Substitutions in a minibinder against an ANTAR domain-containing protein

A cysteine, set among leucines on a helix of the target, lies near the middle of this site. The target is an ANTAR domain-containing protein from an Armatimonadota bacterium, and the binder is a 63-residue minibinder with two helices. Every structure and binding outcome here was computed, and none was measured.

Target sequence: METYRTLLVIPDPAERTAAHAVLTDAGEQVVGEAATLAELEASFNDNSPEVVLLDATLLPMPQELRDLLHPAALVVVRSAEPDTETLLAITHSGAFATLTKPFTPEDAVAEIALAVMRNEDLLQCNAELDKVQTRLADRIVIEKAKGLLIQHEGLTEPEAFKRIHFAARKANRTMREVSDETVARFADGVGNA

Starting binder: MLSRRSRRRIRQAQIAEVRALAEVLARLIREVKRDDDPDNAEILAILMRQFRRAVRLYRELRR

Co-folded model of the target and the binder:
């Protein structure tokens, strides 16, 4: 069973102490505790937790804090019958799972694992999307540079590619970086020379 | 405990984010397919894998 570095955020001291004991019994690593959103922010920066277990009474949280917490899986701890306002706040919180107070070690293990798996899928999907978008943007610039070399220096397409590739390898730079320089060179009017 | 409708409301922000991600992936897949570049095969494989992941997550969050 995987253990997750957990930041426990519950205002009430007695509830927080009880929840800490439950998480420890569940085999989770409590890396920090907080009673307020300000303490959460400070502890998050200090501990880089994988999971934030947040009492619903602290919702809603500011957008800036939601953005800070984005890398971690959010699990909201709530009462069994939250009022409408609390339910709406949970709805907008970005939580991947909830735990109903009081919760058992078995419930904590299950819901934390679900939240982490869901969060990891989303993070991985976004990371792979970002990589592809960068590769496509780089391709556009590289193709523009090749076109300029063909047009202005009379190279064939393979020769233009080889020129950029060789320059990148020789300088220990990316194809995109060399291509950016090539585009800039022709934009500065060097083509009249 | 909570009904399916209530559980989906709790996760509504995440459902919306994952749906938006799937839509971006679908759009990119269509754009890359229009370009008949053989180097696109690796890009399409990555996009298709992430699209299937996003759709699966979307369905799971709605359960």
């Amino acid at each position: 069973m995987e253990t997750y570095r957990t930041l426990l955020v519950i205002p009430d001291p007695a509830e927080r102490t009880a929840a800490h004991a439950v998480l420890t019994d569940a085999g989770e690593q409590v890396v920090g505790e907080a009673a307020t959103l300000a303490e959460l922010e400070a502890s998050f920066n200090d501990n880089s937790p994988e999971v934030v277990l947040l009492d619903a009474t602290l919702l809603p949280m500011p957008q800036e804090l939601r953005d800070l917490l984005h890398p971690a899986a959010l699990v909201v701890v709530r009462s069994a019958e939250p009022d409408t306002e609390t339910l709406l706040a949970i709805t907008h919180s970005g939580a991947f799972a909830t735990l109903t107070k009081p919760f058992t070690p078995e419930d904590a293990v299950a819901e934390i694992a679900l939240a982490v798996m869901r969060n990891e899928d989303l993070l991985q999907c976004n990371a792979e999307l970002d990589k592809v978008q960068t590769r496509l943007a780089d391709r556009i610039v590289i193709e523009k540079a090749k076109g300029l070399l063909i047009q202005h220096e009379g190279l064939t397409e393979p020769e233009a590619f080889k020129r950029i590739h060789f320059a990148a390898r020789k300088a220990n730079r990316t194809m995109r970086e060399v291509s950016d320089e090539t585009v800039a060179r022709f934009a500065d009017g060097v083509g009249n020379a | 405990m909570l009904s399916r409708r209530s559980r989906r409301r709790i996760r509504q922000a995440q459902i919306a984010e994952v749906r938006a991600l799937a839509e971006v992936l679908a759009r990119l897949i269509r754009e890359v397919k229009r370009d008949d570049d053989p180097d696109n095969a690796e890009i399409l494989a990555i996009l298709m894998r992430q699209f299937r992941r996003a759709v699966r997550l979307y369905r799971e969050l709605r359960r």

In the starting model, the binder's first helix ran from the target's Leu87 and Thr91, past the loop carrying Phe96, and along the helix bearing Cys125. Its second helix returned along that same target helix, from Arg139 to Arg118. Each mutant was made from, and compared with, the best design so far, called the baseline.

1. The A13I mutant showed greatly reduced predicted binding. Ala13, in the binder's first helix, had made a backbone hydrogen bond with the target's Thr91 and packed against His92. Isoleucine kept only packing on Thr91, and the binder's Arg9, Gln14 and Glu17 also lost contacts. The branched side chain may have prevented the helix from settling as closely.

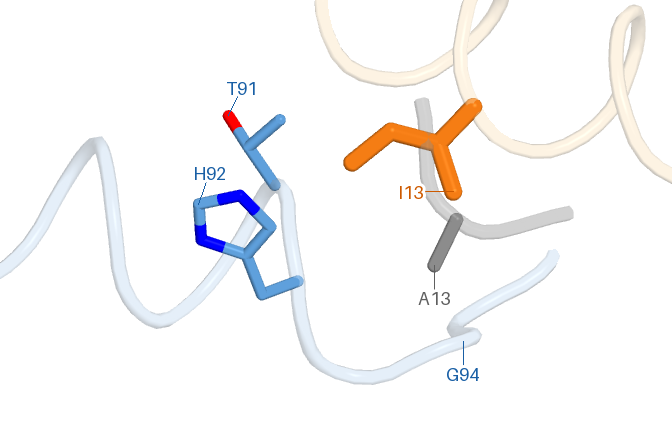
A13I near the target's Thr91, His92 and Gly94, with the old side chain gray, the new one orange and target residues blue. Only one of the repeated predictions is pictured each time, with dashes for its possible hydrogen bonds; the text follows the consensus of the predictions, so the two can differ.

2. Q14Y likely made the binder much looser. Gln14 had hydrogen-bonded to the backbone of the target's Gly94 and packed against Gly94 and Phe96. The mutant could not be docked reliably. A slim amide suits exposed loop backbone, and a rigid ring probably could not reproduce that fit.

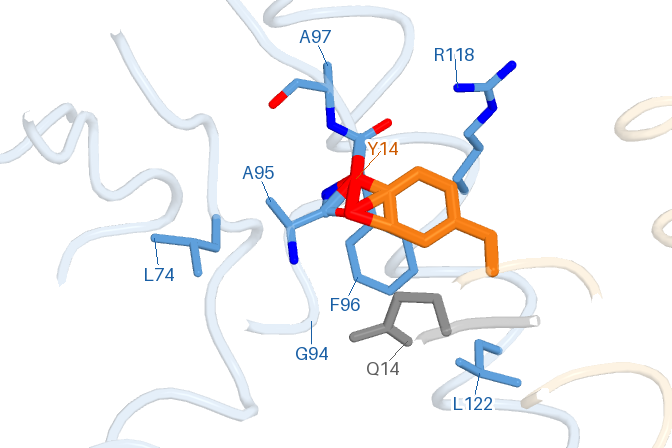
Q14Y beside the target's Gly94, Ala95, Phe96 and Ala97.

3. The predicted effect of S6Q on binding was favorable, and this mutant became the baseline. Ser6, early in the first helix, had no lasting contact, whereas glutamine just reached the target's Leu87. The binder's Leu2 gained packing on the target's Pro82 and Leu87, so the benefit may have come from reseating the amino terminus. Ala13 lost its Thr91 hydrogen bond and His92 contact here too, so those losses alone were unlikely to explain the A13I result.

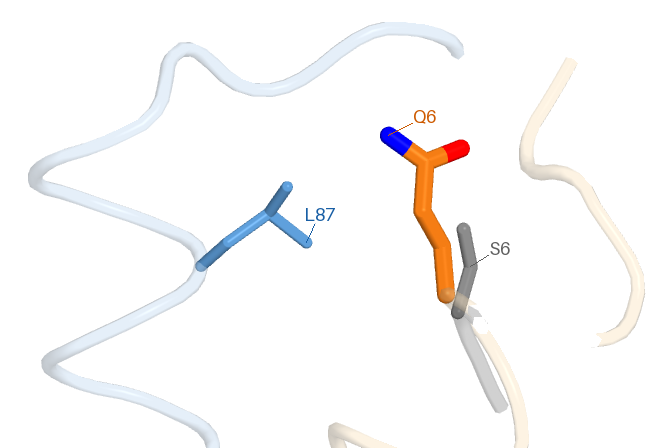
S6Q and the target's Leu87.

4. With R5A and R53A together, predicted binding fell sharply. Arg5 had made no persistent contact, but Arg53, in the second helix, had formed a salt bridge with the target's Asp121 and lain against Gln124. No dependable pose emerged. Losing the salt bridge was the likelier cause, although neither substitution was tested alone.

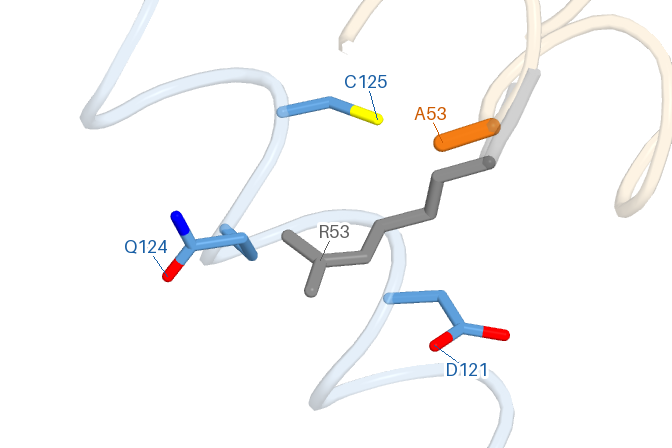
R53A opposite the target's Asp121, Gln124 and Cys125.

5. Incorporating L21R was predicted to reduce affinity greatly. Leu21, in the first helix, had rested on the target's Cys125, and with arginine the binder's placement became uncertain. A long, charged side chain was probably hard to accommodate on this largely nonpolar stretch.

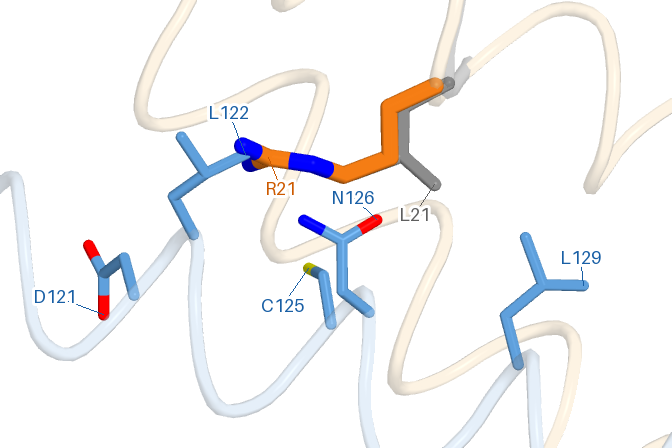
L21R, laid onto the earlier design's pose, with the target's Leu122, Cys125, Asn126 and Leu129.

6. There was reason to expect that Q50Y with L61E made binding much weaker. In the second helix, Gln50 had packed against the target's Cys125 and Glu128, and Leu61 against Arg118. The double mutant had no convincing pose. Tyrosine may have crowded the interface, or glutamate may have given up useful packing on the arginine's aliphatic stem; the two could not be separated.

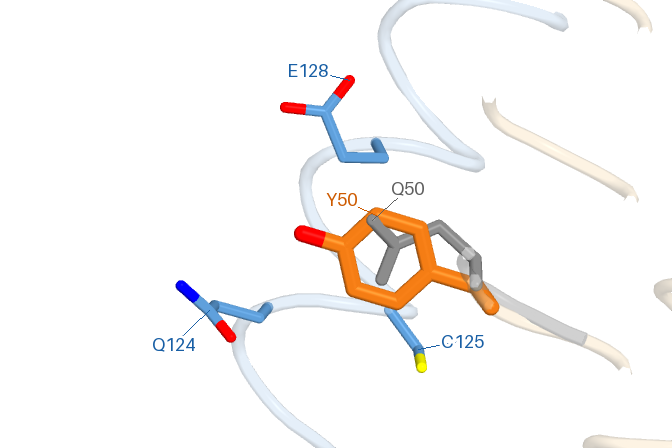
Q50Y facing the target's Gln124, Cys125 and Glu128.

7. The E17N mutant showed far poorer predicted binding. Glu17, in the first helix, had only grazed the target's Leu122 and Asn126, yet the mutant could not be placed with confidence. Such light contacts did not explain the loss, though asparagine is shorter, uncharged and less comfortable in a helix.

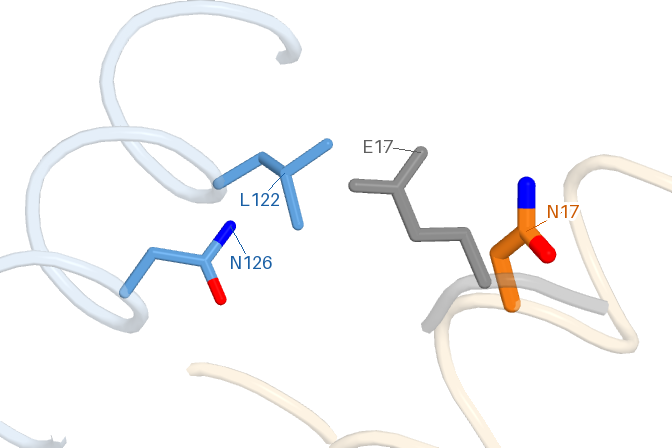
E17N, laid onto the earlier design's pose, near the target's Leu122 and Asn126.

8. D37H likely left the binder neither tighter nor looser, and it was not kept. Asp37, in the loop between the binder's helices, had formed a salt bridge with the target's Arg139. Histidine still packed against that arginine and hydrogen-bonded to it. The binder's Asp35 and Asp39 lost salt bridges to the target's Arg139 and Arg135, respectively, suggesting that charge pairing at this edge was fairly forgiving.

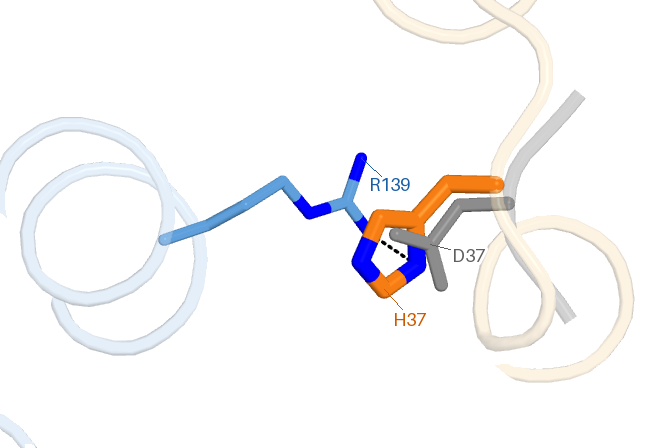
D37H and the target's Arg139.

9. The combined effect of M1K and V24E on predicted binding was detrimental. The binder's Met1 had made a backbone hydrogen bond to the target's Glu81, while lysine held no stable contact. At position 24, glutamate kept valine's packing on the target's Leu129 and added a hydrogen bond to Gln133. That bond apparently did not offset the lost terminal contact, the cost of a charge beside leucine, or both.

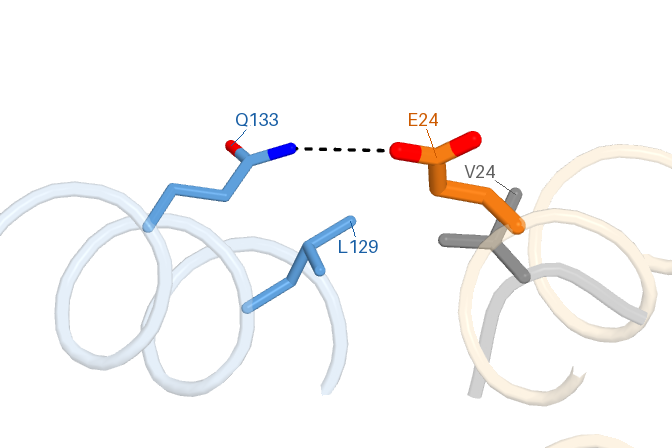
V24E beside the target's Leu129 and Gln133.

10. For R9K with L21N, predicted binding went steeply downward. Arg9 had made a backbone hydrogen bond to the target's Thr91, and Leu21 had covered Cys125. No reliable complex was obtained. Since lysine preserves the charge, a polar residue at position 21 was the stronger suspect, in keeping with L21R, but R9K could not be excluded.

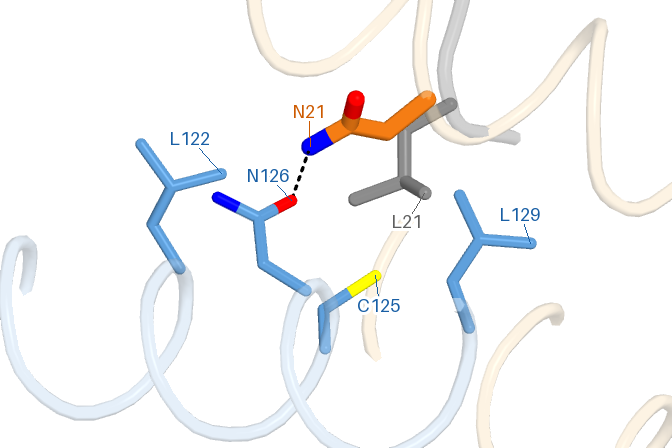
L21N among the target's Leu122, Cys125, Asn126 and Leu129.

11. Incorporating R11Y and V18A was predicted to boost affinity, and both passed into the new baseline. Arg11 had sat close to the like charge of the target's Arg118. Tyrosine removed that pairing and packed against the target's Ala95, Phe96 and Ala97. Alanine at position 18, like valine, only brushed the target's Leu122. Elsewhere, the binder's Gln12 gained packing on Thr91, Gln14 a hydrogen bond to the Ala95 backbone, and Glu17 one to Asn126, while Ile10 lost contact with Thr98. The ring offered the more obvious explanation, though this mutant alone could not establish it.

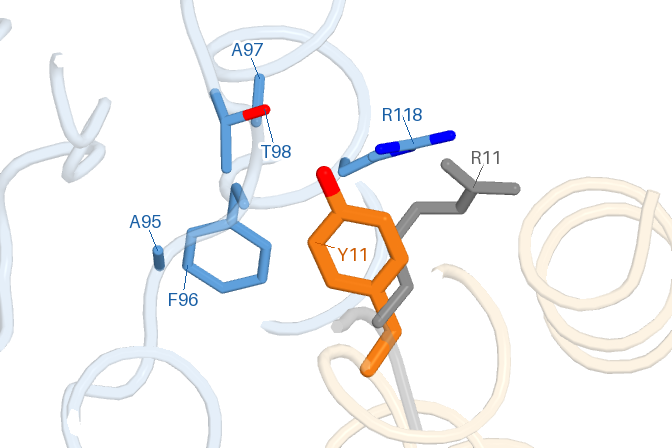
R11Y with the target's Ala95, Phe96, Ala97 and Arg118.

12. There was reason to expect that R27A made binding neither stronger nor weaker, and the baseline stood. Neither arginine nor alanine at this first-helix position engaged the target consistently. The binder's neighboring Leu28 gained packing on the target's Leu136, without evident benefit.

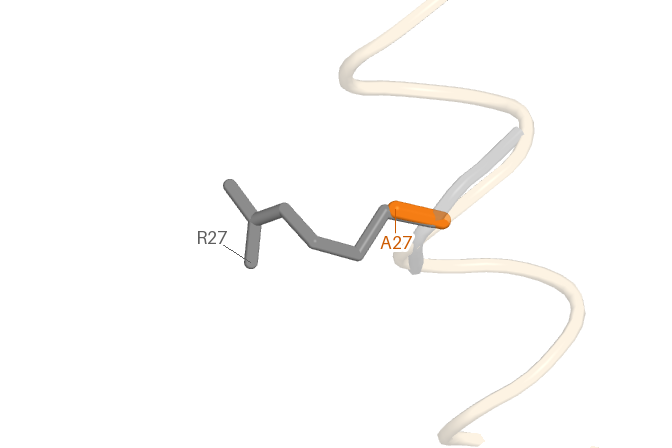
R27A, with no target residue close enough to be drawn.

13. The A54E mutant showed severely reduced predicted binding. Ala54, in the second helix, had made only glancing contact with the target's Cys125, and the mutant lacked a trustworthy pose. Glutamate may have been too large for the gap, and it would have brought negative charge near the target's Asp121.

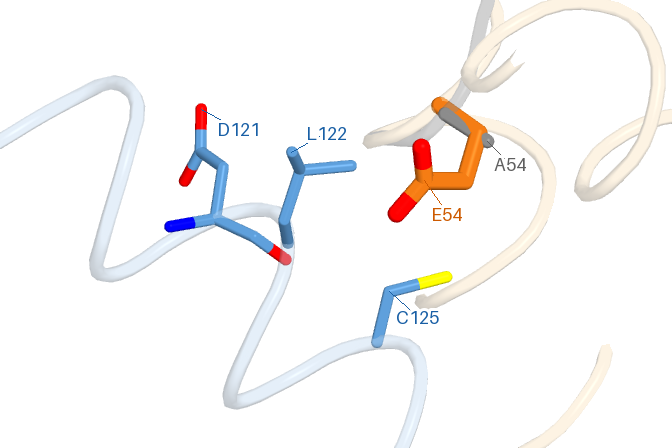
A54E, laid onto the earlier design's pose, facing the target's Asp121, Leu122 and Cys125.

14. Y11R likely made the binder far looser. The reversion removed the ring from the target's Ala95, Phe96 and Ala97, and the docking became unreliable. Because Ala18 remained, this isolated position 11: the baseline depended on the tyrosine, presumably for its packing and for avoiding repulsion from the target's Arg118.

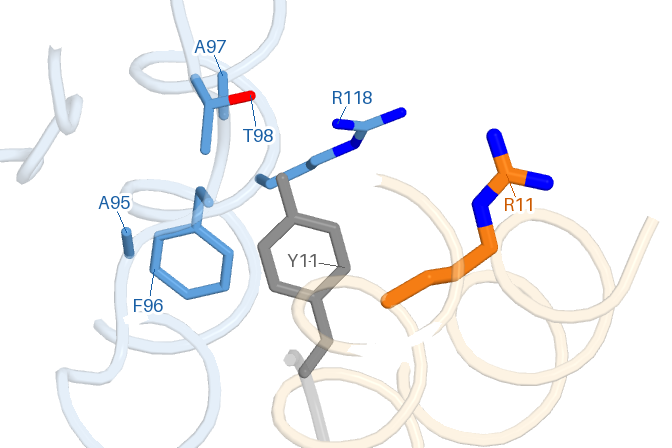
Y11R near the target's Ala95, Phe96, Ala97 and Arg118.

15. The predicted effect of L21V with I46V was neutral, and neither was kept. Leu21 had packed against the target's Cys125 and Asn126, and Ile46, in the second helix, against Val132. Both valines stayed in light contact with those partners, Val46 also skimming the target's Glu128. Smaller aliphatic side chains therefore seemed tolerable at both positions.

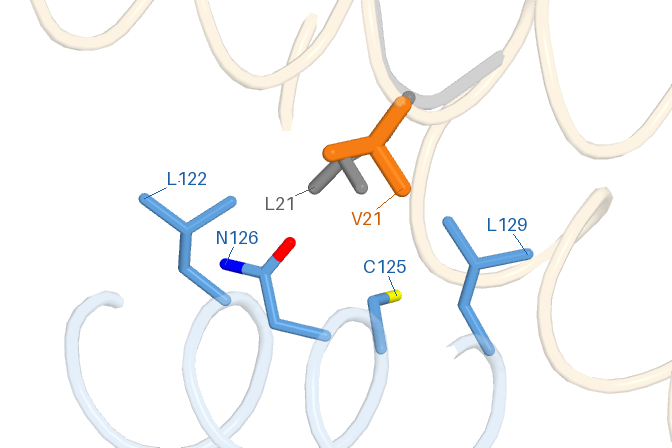
L21V opposite the target's Leu122, Cys125, Asn126 and Leu129.

16. With Y11F, predicted binding moved neither up nor down, so tyrosine stayed. Phenylalanine packed against the same target residues, Ala95, Phe96 and Ala97. This suggested that the aromatic ring did the work and the hydroxyl was dispensable.

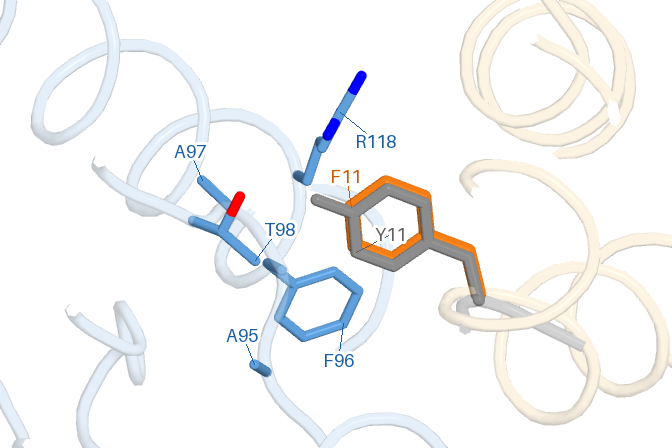
Y11F against the target's Ala95, Phe96 and Ala97.

17. Incorporating L21F was predicted to reduce affinity sharply. Leucine's packing on the target's Cys125 and Asn126 gave way to a poorly defined complex. Hydrophobicity alone was evidently not enough. Taken with the arginine, asparagine and valine mutants, this suggested that position 21 needed a compact aliphatic side chain.

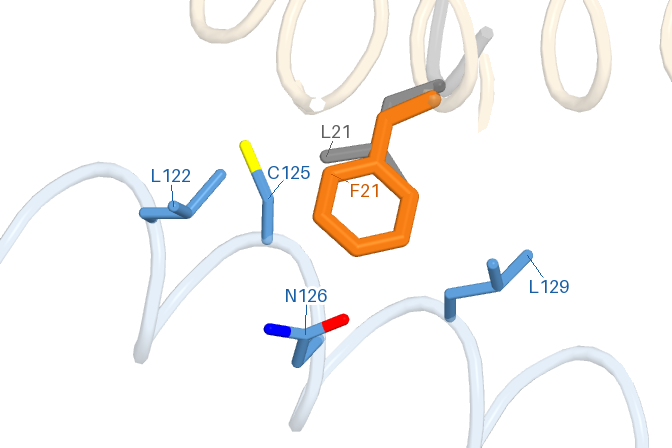
L21F among the target's Leu122, Cys125, Asn126 and Leu129.

The best design was mutant 11, carrying S6Q, R11Y and V18A. Its interface was modelled with confidence, and its predicted binding was far better than that of the starting binder.

Final binder: MLSRRQRRRIYQAQIAEARALAEVLARLIREVKRDDDPDNAEILAILMRQFRRAVRLYRELRR

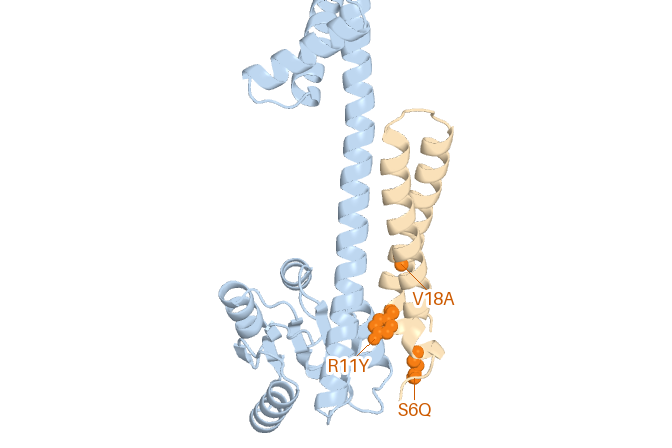
The final complex, with the target pale blue, the binder pale orange and the side chains that differ from the start as orange spheres.

At the target's Gly94 to Ala97 segment, the predictions favored an aromatic ring at binder position 11 and glutamine at 14 to hydrogen-bond with the backbone. Nearby, they preferred alanine to isoleucine at 13, and glutamine to serine at 6, beside the target's Leu87.

Along the target's Cys125 helix, they favored leucine or valine at binder position 21, alanine at 54 and glutamate at 17. The binder's Val24, Leu25, Val32, Ile46 and Leu47 continued the nonpolar seam over the target's Leu129, Val132 and Leu136. The binder's Arg53 paired with the target's Asp121 and seemed worth keeping, as did Gln50 and Leu61, although each was changed only in a double mutant. Binder positions 27 and 37 were more permissive.

The predictions argued against arginine at binder position 11, near the target's Arg118, against a bulky ring at 14, and against large or charged replacements at 21 and 54, where both binder helices closed around the target's Cys125.